Scientist: The target is methylglyoxal synthase from Eubacteriales: MNIGFITHNDKKALMENFCIAYKGILKKHHLYATGMTAKRIEMATGLTVTKFLPGAMGGDKQFQNEITNGGIDMVIFFHSSSFENKTDGMSLEEITRVCDLYNVPLATNIATAESLVMCLDNGDLIR

The starting binder is a nanobody, numbered sequentially rather than by an antibody scheme: QVQLAESGGGLVQPGGSLRLSCSASGGIFFSFIAGWYRQAPGKQRELVASILEVIVTVTNYADSVKGRFTISRDNVEKRVYLEMNNLKPEDTAVYYCNALDSLGEYWGQGTQVTVSS

The predicted pose of the binder on its target:
């Protein structure tokens, strides 16, 4: 499956540790992220991550286009709890709308991300 | 404000054992992820062990410590432990406790572990 990762700046450590914890499952799949998020996941886990442009350089549109084209099967988006930390052009509202429109599973917190990854490992997700 | 404090470091001979403890002070905190990192002189900080406890408990270990080290946590006492057995000179480092919740990331000041004959 193709798994997209999105983090706001204050959630990069949380995403990194999540990917370390689930490295054994994630290694079986194709991973996608914007540039800095991808680098952090790669450095922490040794997994290969397909990199989009940085969010400031159109990475958000690349990500959304992959969702609309059926290139992303699941999105994990650890977003800032603060409205003031809408950095890198990655809007929670826009990603939620695109995932809803194309019926793509979306996790916006660590509990939901764990549930999706466990369902994925059990073969319970069909795309 | 949550503060983390490590204890249990010290000098030990090769093959020996130590138990590190990490405690939180400054209020009640809730943590999804706790872990131990280490940094030897002239080297980058590296993950030693992590414990994620959200829906289920997931532990992860650096390959160099698997089978020798065990991470655990006590949610009642708000403590995280690292049991270190069969210690080797290459385990010599400053060990840091780390915890993450939905609001932020927290680090301890570090405790020295020295493995030398």
């Amino acid at each position: 499956m193709n798994i997209g990762f999105i983090t706001h700046n204050d959630k990069k450590a949380l995403m990194e540790n999540f990917c370390i914890a689930y490295k054994g499952i994630l290694k079986k799949h194709h991973l996608y992220a914007t540039g800095m998020t991808a680098k952090r996941i790669e450095m922490a886990t040794g997994l290969t991550v397909t990199k989009f442009l940085p969010g400031a350089m159109g990475g958000d549109k690349q990500f959304q286009n992959e969702i609309t084209n059926g290139g992303i099967d699941m999105v994990i988006f650890f977003h800032s709890s603060s409205f003031e930390n809408k950095t890198d052009g990655m809007s929670l509202e826009e990603i939620t709308r695109v995932c809803d429109l194309y019926n793509v599973p979306l996790a916006t917190n660590i509990a939901t991300a764990e549930s999706l990854v466990m369902c994925l490992d059990n073969g319970d997700l069909i795309r | 404000q949550v503060q983390l404090a490590e204890s249990g470091g010290g000098l030990v001979q090769p093959g020996g054992s130590l138990r590190l403890s990490c405690s939180a002070s400054g209020g009640i905190f809730f943590s999804f992820i706790a872990g131990w990192y280490r940094q030897a002189p002239g080297k980058q900080r590296e993950l030693v062990a992590s414990i994620l406890e959200v829906i289920v408990t997931v532990t992860n270990y650096a390959d160099s410590v698997k089978g020798r080290f065990t991470i655990s946590r006590d949610n009642v006492e708000k403590r995280v432990y690292l049991e270190m057995n069969n210690l080797k000179p290459e385990d010599t480092a400053v060990y840091y406790c780390n915890a993450l919740d939905s609001l932020g990331e927290y680090w301890g000041q570090g405790t020295q572990v020295t493995v030398s004959s």

Colleague: Every structure and every effect on binding here is a computational prediction, not a measurement.

Scientist: After the binder changes V54R and V58I, does it bind the target more or less avidly?

Colleague: Less avidly, the prediction says. In the starting binder's CDR2, V54 rests on target I110 and A111, and V58 on target A21 and Y22. The mutant cannot be placed reliably. Arginine may suit its nonpolar patch poorly, but either change could be responsible.

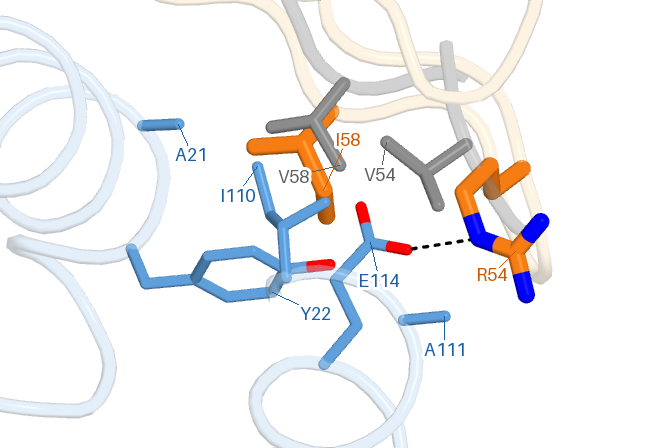
V54R and V58I near target A21, Y22, I110 and A111, with old side chains gray, new ones orange and target residues blue. Throughout, dashed lines are the polar contacts of just the one model drawn; the text counts only contacts that most of the models share.

Scientist: What does V54K alone do to binding?

Colleague: It weakens predicted binding, and no dependable pose emerges. A long, charged lysine probably cannot replace compact valine against target I110 and A111.

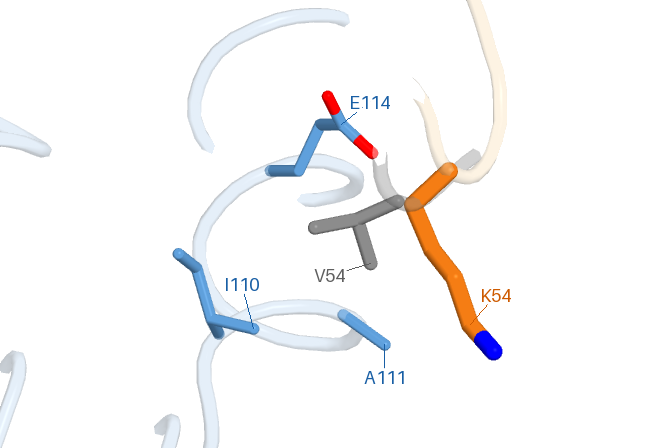
V54K beside target I110, A111 and E114.

Scientist: Does the I55V and L100E mutant lose or gain affinity relative to the running best?

Colleague: It loses predicted affinity. Binder I55 makes a backbone hydrogen bond to target E114, while L100 in CDR3 lies against target A13, L14 and N17. The new pose is uncertain. Burying glutamate on that largely nonpolar surface could be costly, though I55V may contribute.

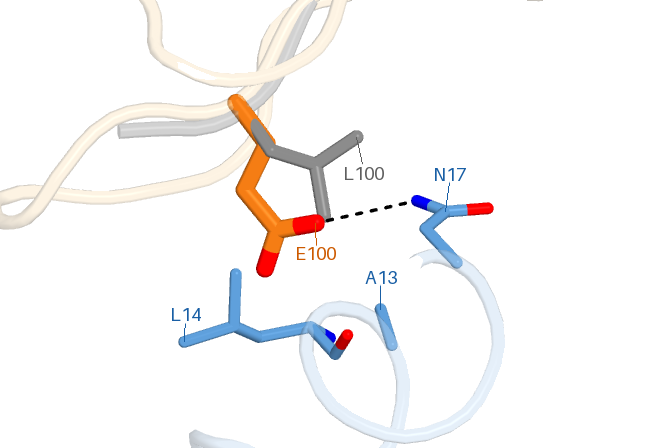
L100E beside target A13, L14 and N17.

Scientist: After V54N, L100F and E105F, is binding tighter or looser?

Colleague: Looser, as modelled. These replace binder V54 and L100, both well packed, and E105, which only grazes target A13. Without a trustworthy pose, the effects of polarity and bulk cannot be separated.

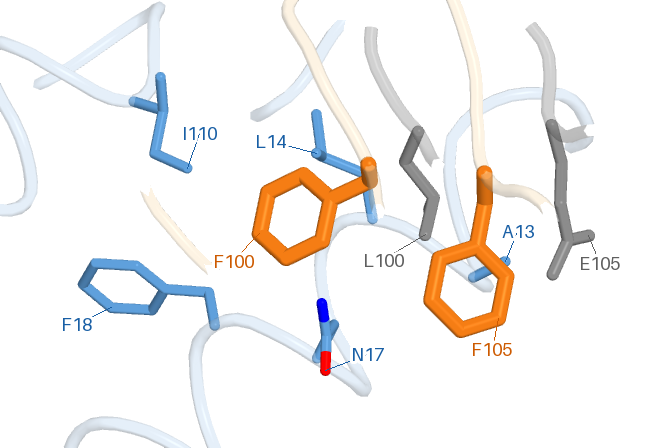
L100F and E105F near target A13, L14 and N17.

Scientist: What do S50R and V54F do to binding?

Colleague: They weaken it in the prediction, so the start remains the running best. Binder S50 in CDR2 hardly reaches target I20, while V54 already meets target I110 and A111. Either larger replacement might crowd the interface, but the geometry is too uncertain to tell.

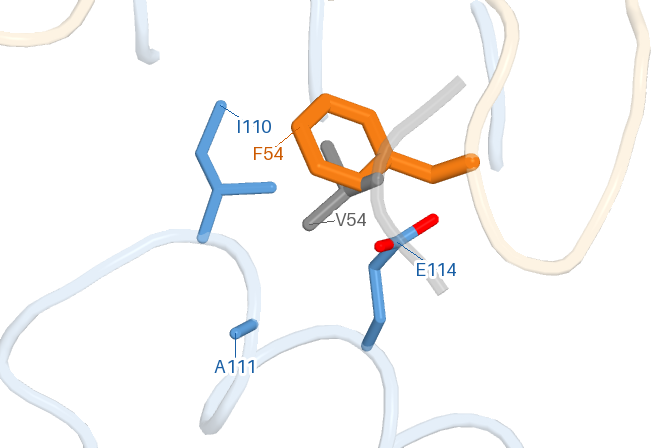
V54F beside target I110, A111 and E114.

Scientist: Does the S31L and I55L mutant lose or gain affinity?

Colleague: It gains predicted affinity and becomes the running best. Binder L55 keeps the backbone hydrogen bond to target E114 and adds packing against target A111, while binder E105 settles onto target A13. Position 31 in CDR1 has no lasting contact before or after. Leucine's different branching at 55 is a plausible cause, though not an isolated one.

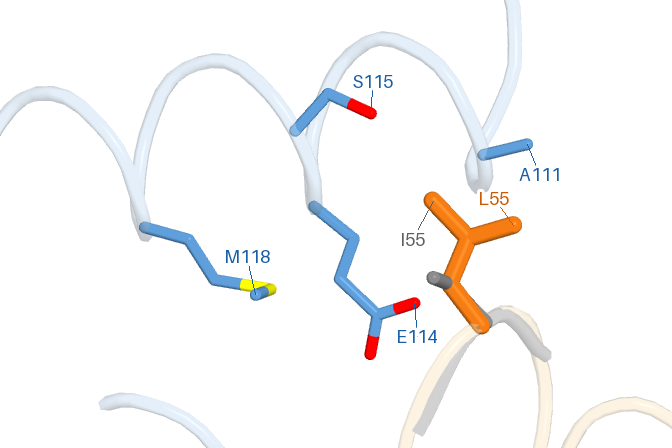
I55L among target A111, E114, S115 and M118.

Scientist: After L52P and L55R, does the binder hold on more or less avidly?

Colleague: Much less avidly, by the prediction, with no reliable pose. Binder L52 lies against target F18 and A21, and L55 against target A111. Proline could distort CDR2, and arginine puts a charge where leucine supplies nonpolar packing.

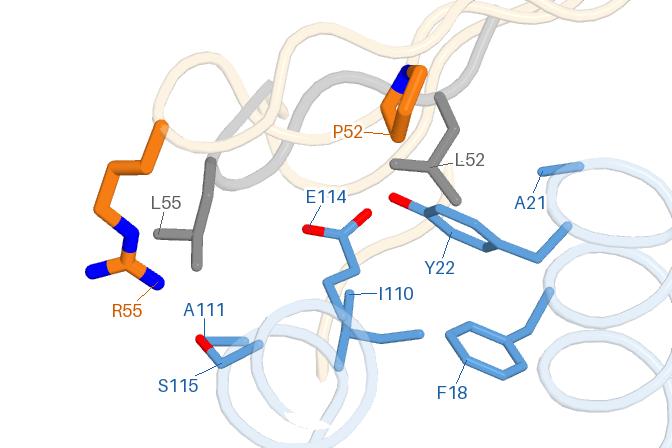
L52P and L55R near target F18, A21, A111 and E114.

Scientist: What do I33V and L100V do to binding?

Colleague: They strengthen predicted binding, and both carry forward. Binder residue 33 in CDR1 stays on target N17 but leaves I110. Binder residue 100 keeps target A13 and L14 but leaves N17. Meanwhile, binder V56 gains a backbone hydrogen bond to target E114. Smaller side chains may let the loops seat better, though the lost contacts alone don't explain a gain.

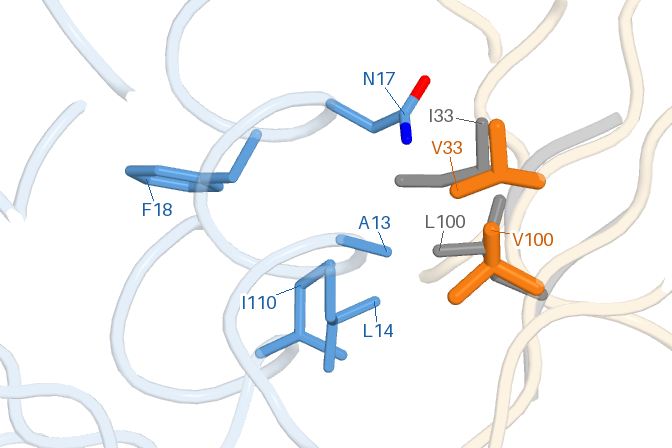
L100V and I33V near target A13, L14, N17 and I110.

Scientist: Does V54Y lose or gain affinity against that running best?

Colleague: It loses a great deal of predicted affinity, and its placement is unclear. As with lysine, a single replacement of binder V54 is enough to hurt. The space by target I110 and A111 seems to suit a small nonpolar side chain.

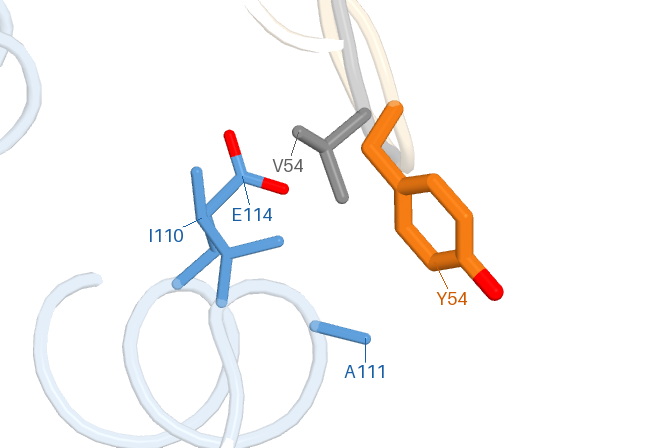
V54Y beside target I110, A111 and E114.

Scientist: After V56T, V58R and S102E, is binding more or less avid?

Colleague: More avid, as computed, and all three are kept. Binder T56 hydrogen-bonds to target Y22, replacing valine's backbone bond to target E114. Binder R58 preserves the packing on target A21 and Y22 and adds a hydrogen bond to A21's backbone. In CDR3, E102 trades serine's backbone bond to target K11 for a salt bridge, and also touches and hydrogen-bonds to target S81. Binder V54 now reaches target E114 too. The polar pairings probably help, but no single change can take the credit.

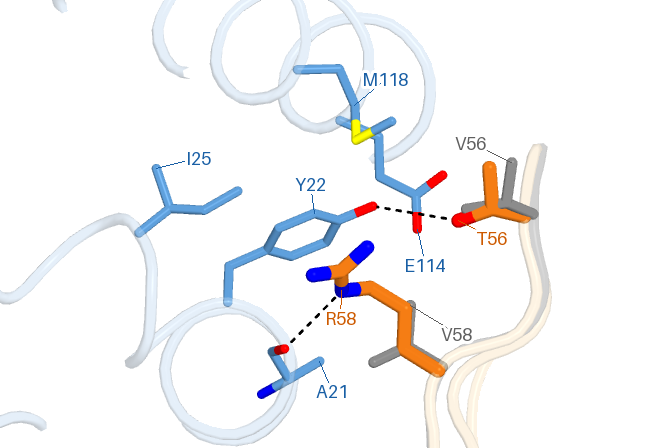
V58R and V56T near target A21, Y22, E114 and M118.

Scientist: What does S50F do to binding?

Colleague: It strengthens modelled binding and joins the running best. Serine only brushes target N17 and I20, whereas phenylalanine packs against both and A21, apparently filling a gap along that helix. Binder R58 also gains a hydrogen bond to target Y22.

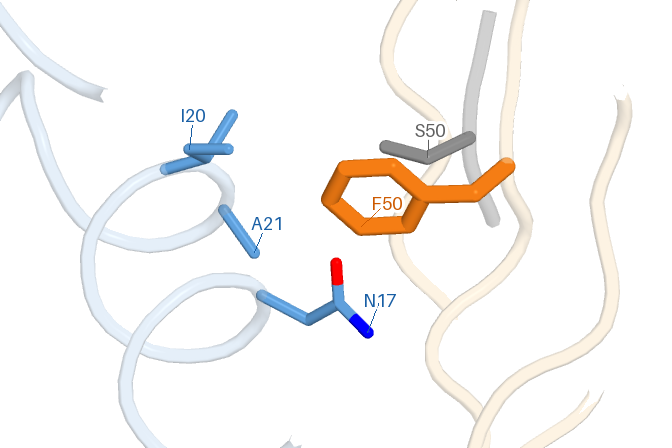
S50F beside target N17, I20 and A21.

Scientist: Does the R58K and E105Y mutant lose or gain affinity?

Colleague: It loses affinity in the prediction. Binder K58 still lies on target A21 and Y22, and binder Y105 on target A13, but the hydrogen bond to Y22 disappears. Arginine's longer reach and extra donors may matter, although the tyrosine could share the blame.

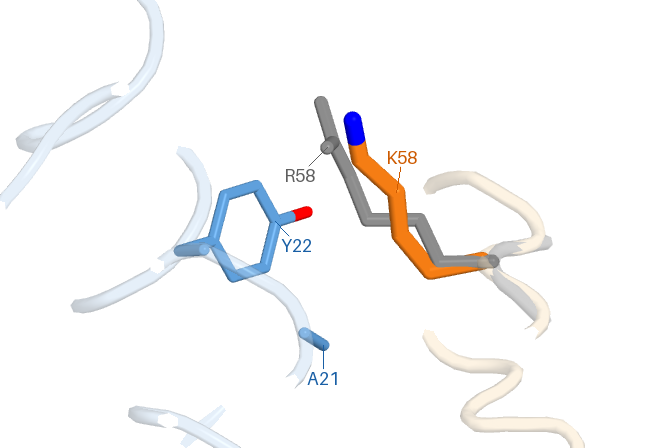
R58K beside target A21 and Y22.

Scientist: After V33T and G104D, does the binder bind more or less tightly?

Colleague: Less tightly, as predicted. Binder T33 keeps the packing on target N17 and adds a hydrogen bond to it, and binder E102 gains a backbone bond to target K11. Binder G104 skims target D10, while D104 has no stable contact. These contacts don't explain the loss. Repulsion from D10 or reduced loop flexibility might.

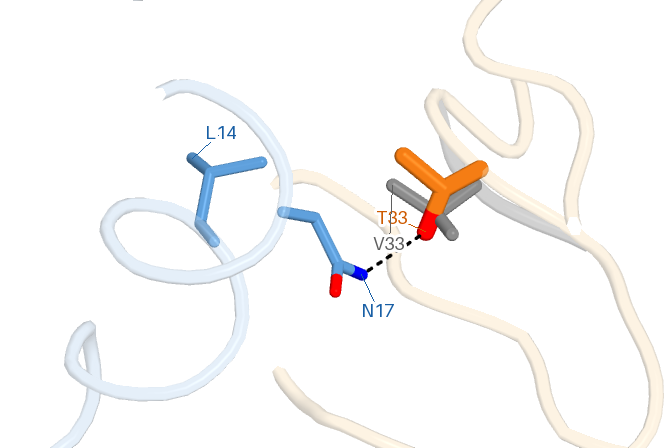
V33T beside target L14 and N17.

Scientist: What do F50W and V100T do to binding?

Colleague: They weaken predicted binding sharply. Binder W50 covers target N17, I20 and A21 as phenylalanine does, but T100 scarcely reaches target L14, where valine packs. Binder R58 loses its hydrogen bond to target Y22 as binder T56 gains one, and binder E105 leaves target A13. The larger ring may shift the binder, or polar threonine may be a poor partner for leucine.

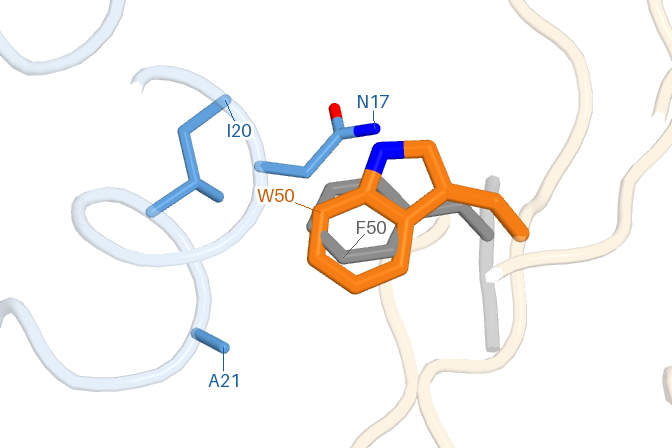
F50W beside target N17, I20 and A21.

Scientist: Does the V54K, T56H and R58M mutant lose or gain affinity?

Colleague: It loses heavily in predicted affinity. Binder K54 retains target I110 and A111 but not E114, while binder H56 touches E114 as well as target M118. Binder M58 keeps arginine's packing without the hydrogen bond to target Y22. Extra packing by binder L52 and L55 evidently doesn't compensate. The result fits the earlier loss with V54K alone, though its share here is unknown.

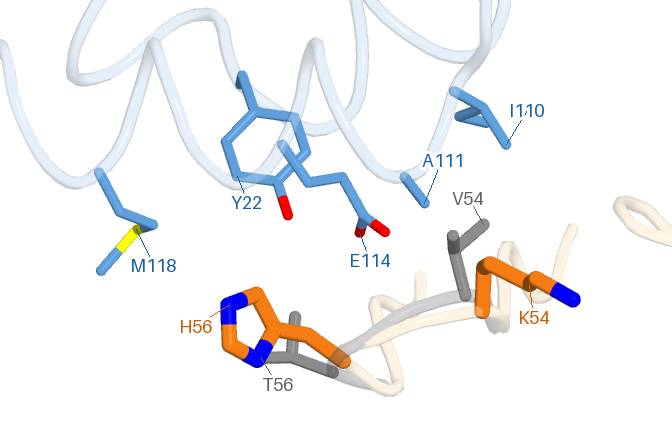
V54K and T56H near target I110, A111, E114 and M118.

Scientist: After I28S, F50S and L55F, is binding more or less avid?

Colleague: Less avid, by the prediction. Binder position 28 has no steady contact either way. Binder F55 keeps leucine's contacts and adds packing on target E114, and binder L47, L52 and T56 gain contacts too. But binder S50 again only brushes target N17 and I20. Since S50F helps on its own, reversing it is the likeliest cost.

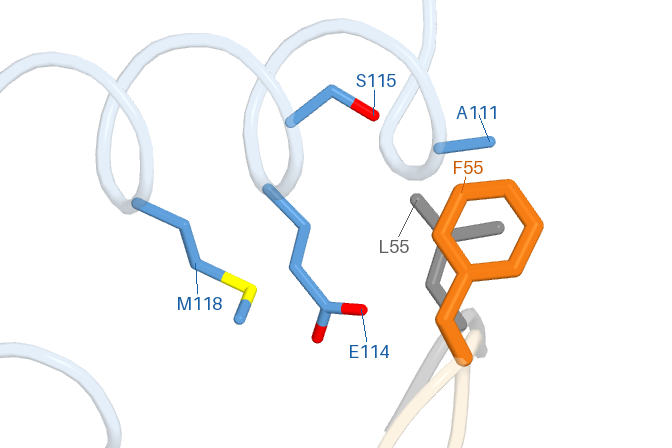
L55F among target A111, E114, S115 and M118.

Scientist: Which design is best overall?

Colleague: The one carrying S31L, I33V, S50F, I55L, V56T, V58R, L100V and S102E. It has a confidently modelled interface and is predicted to bind far better than the start: QVQLAESGGGLVQPGGSLRLSCSASGGIFFLFVAGWYRQAPGKQRELVAFILEVLTTRTNYADSVKGRFTISRDNVEKRVYLEMNNLKPEDTAVYYCNAVDELGEYWGQGTQVTVSS

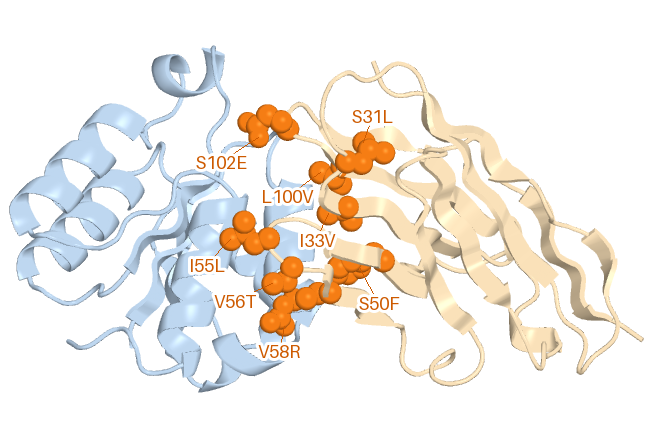
The final complex, with the target pale blue, the binder pale orange and side chains that differ from the start as orange spheres.

Scientist: What does this target want from a binder?

Colleague: The predictions favor closely fitted nonpolar packing on its helices, mostly from CDR2. The clearest evidence supports binder F50 against target N17, I20 and A21, and compact V54 against target I110 and A111. Binder F32, L52 and L55 extend that surface, with V33 on target N17 and V100 on target L14.

They also favor polar partners around that core, namely binder R58 for target Y22 and binder E102 for target K11, though these arrive together with T56. They disfavor charged or bulky side chains at binder position 54. Less certainly, because the changes come in combination, they argue against proline at 52, arginine or tryptophan at 50, arginine at 55, and polar or aromatic residues at 100.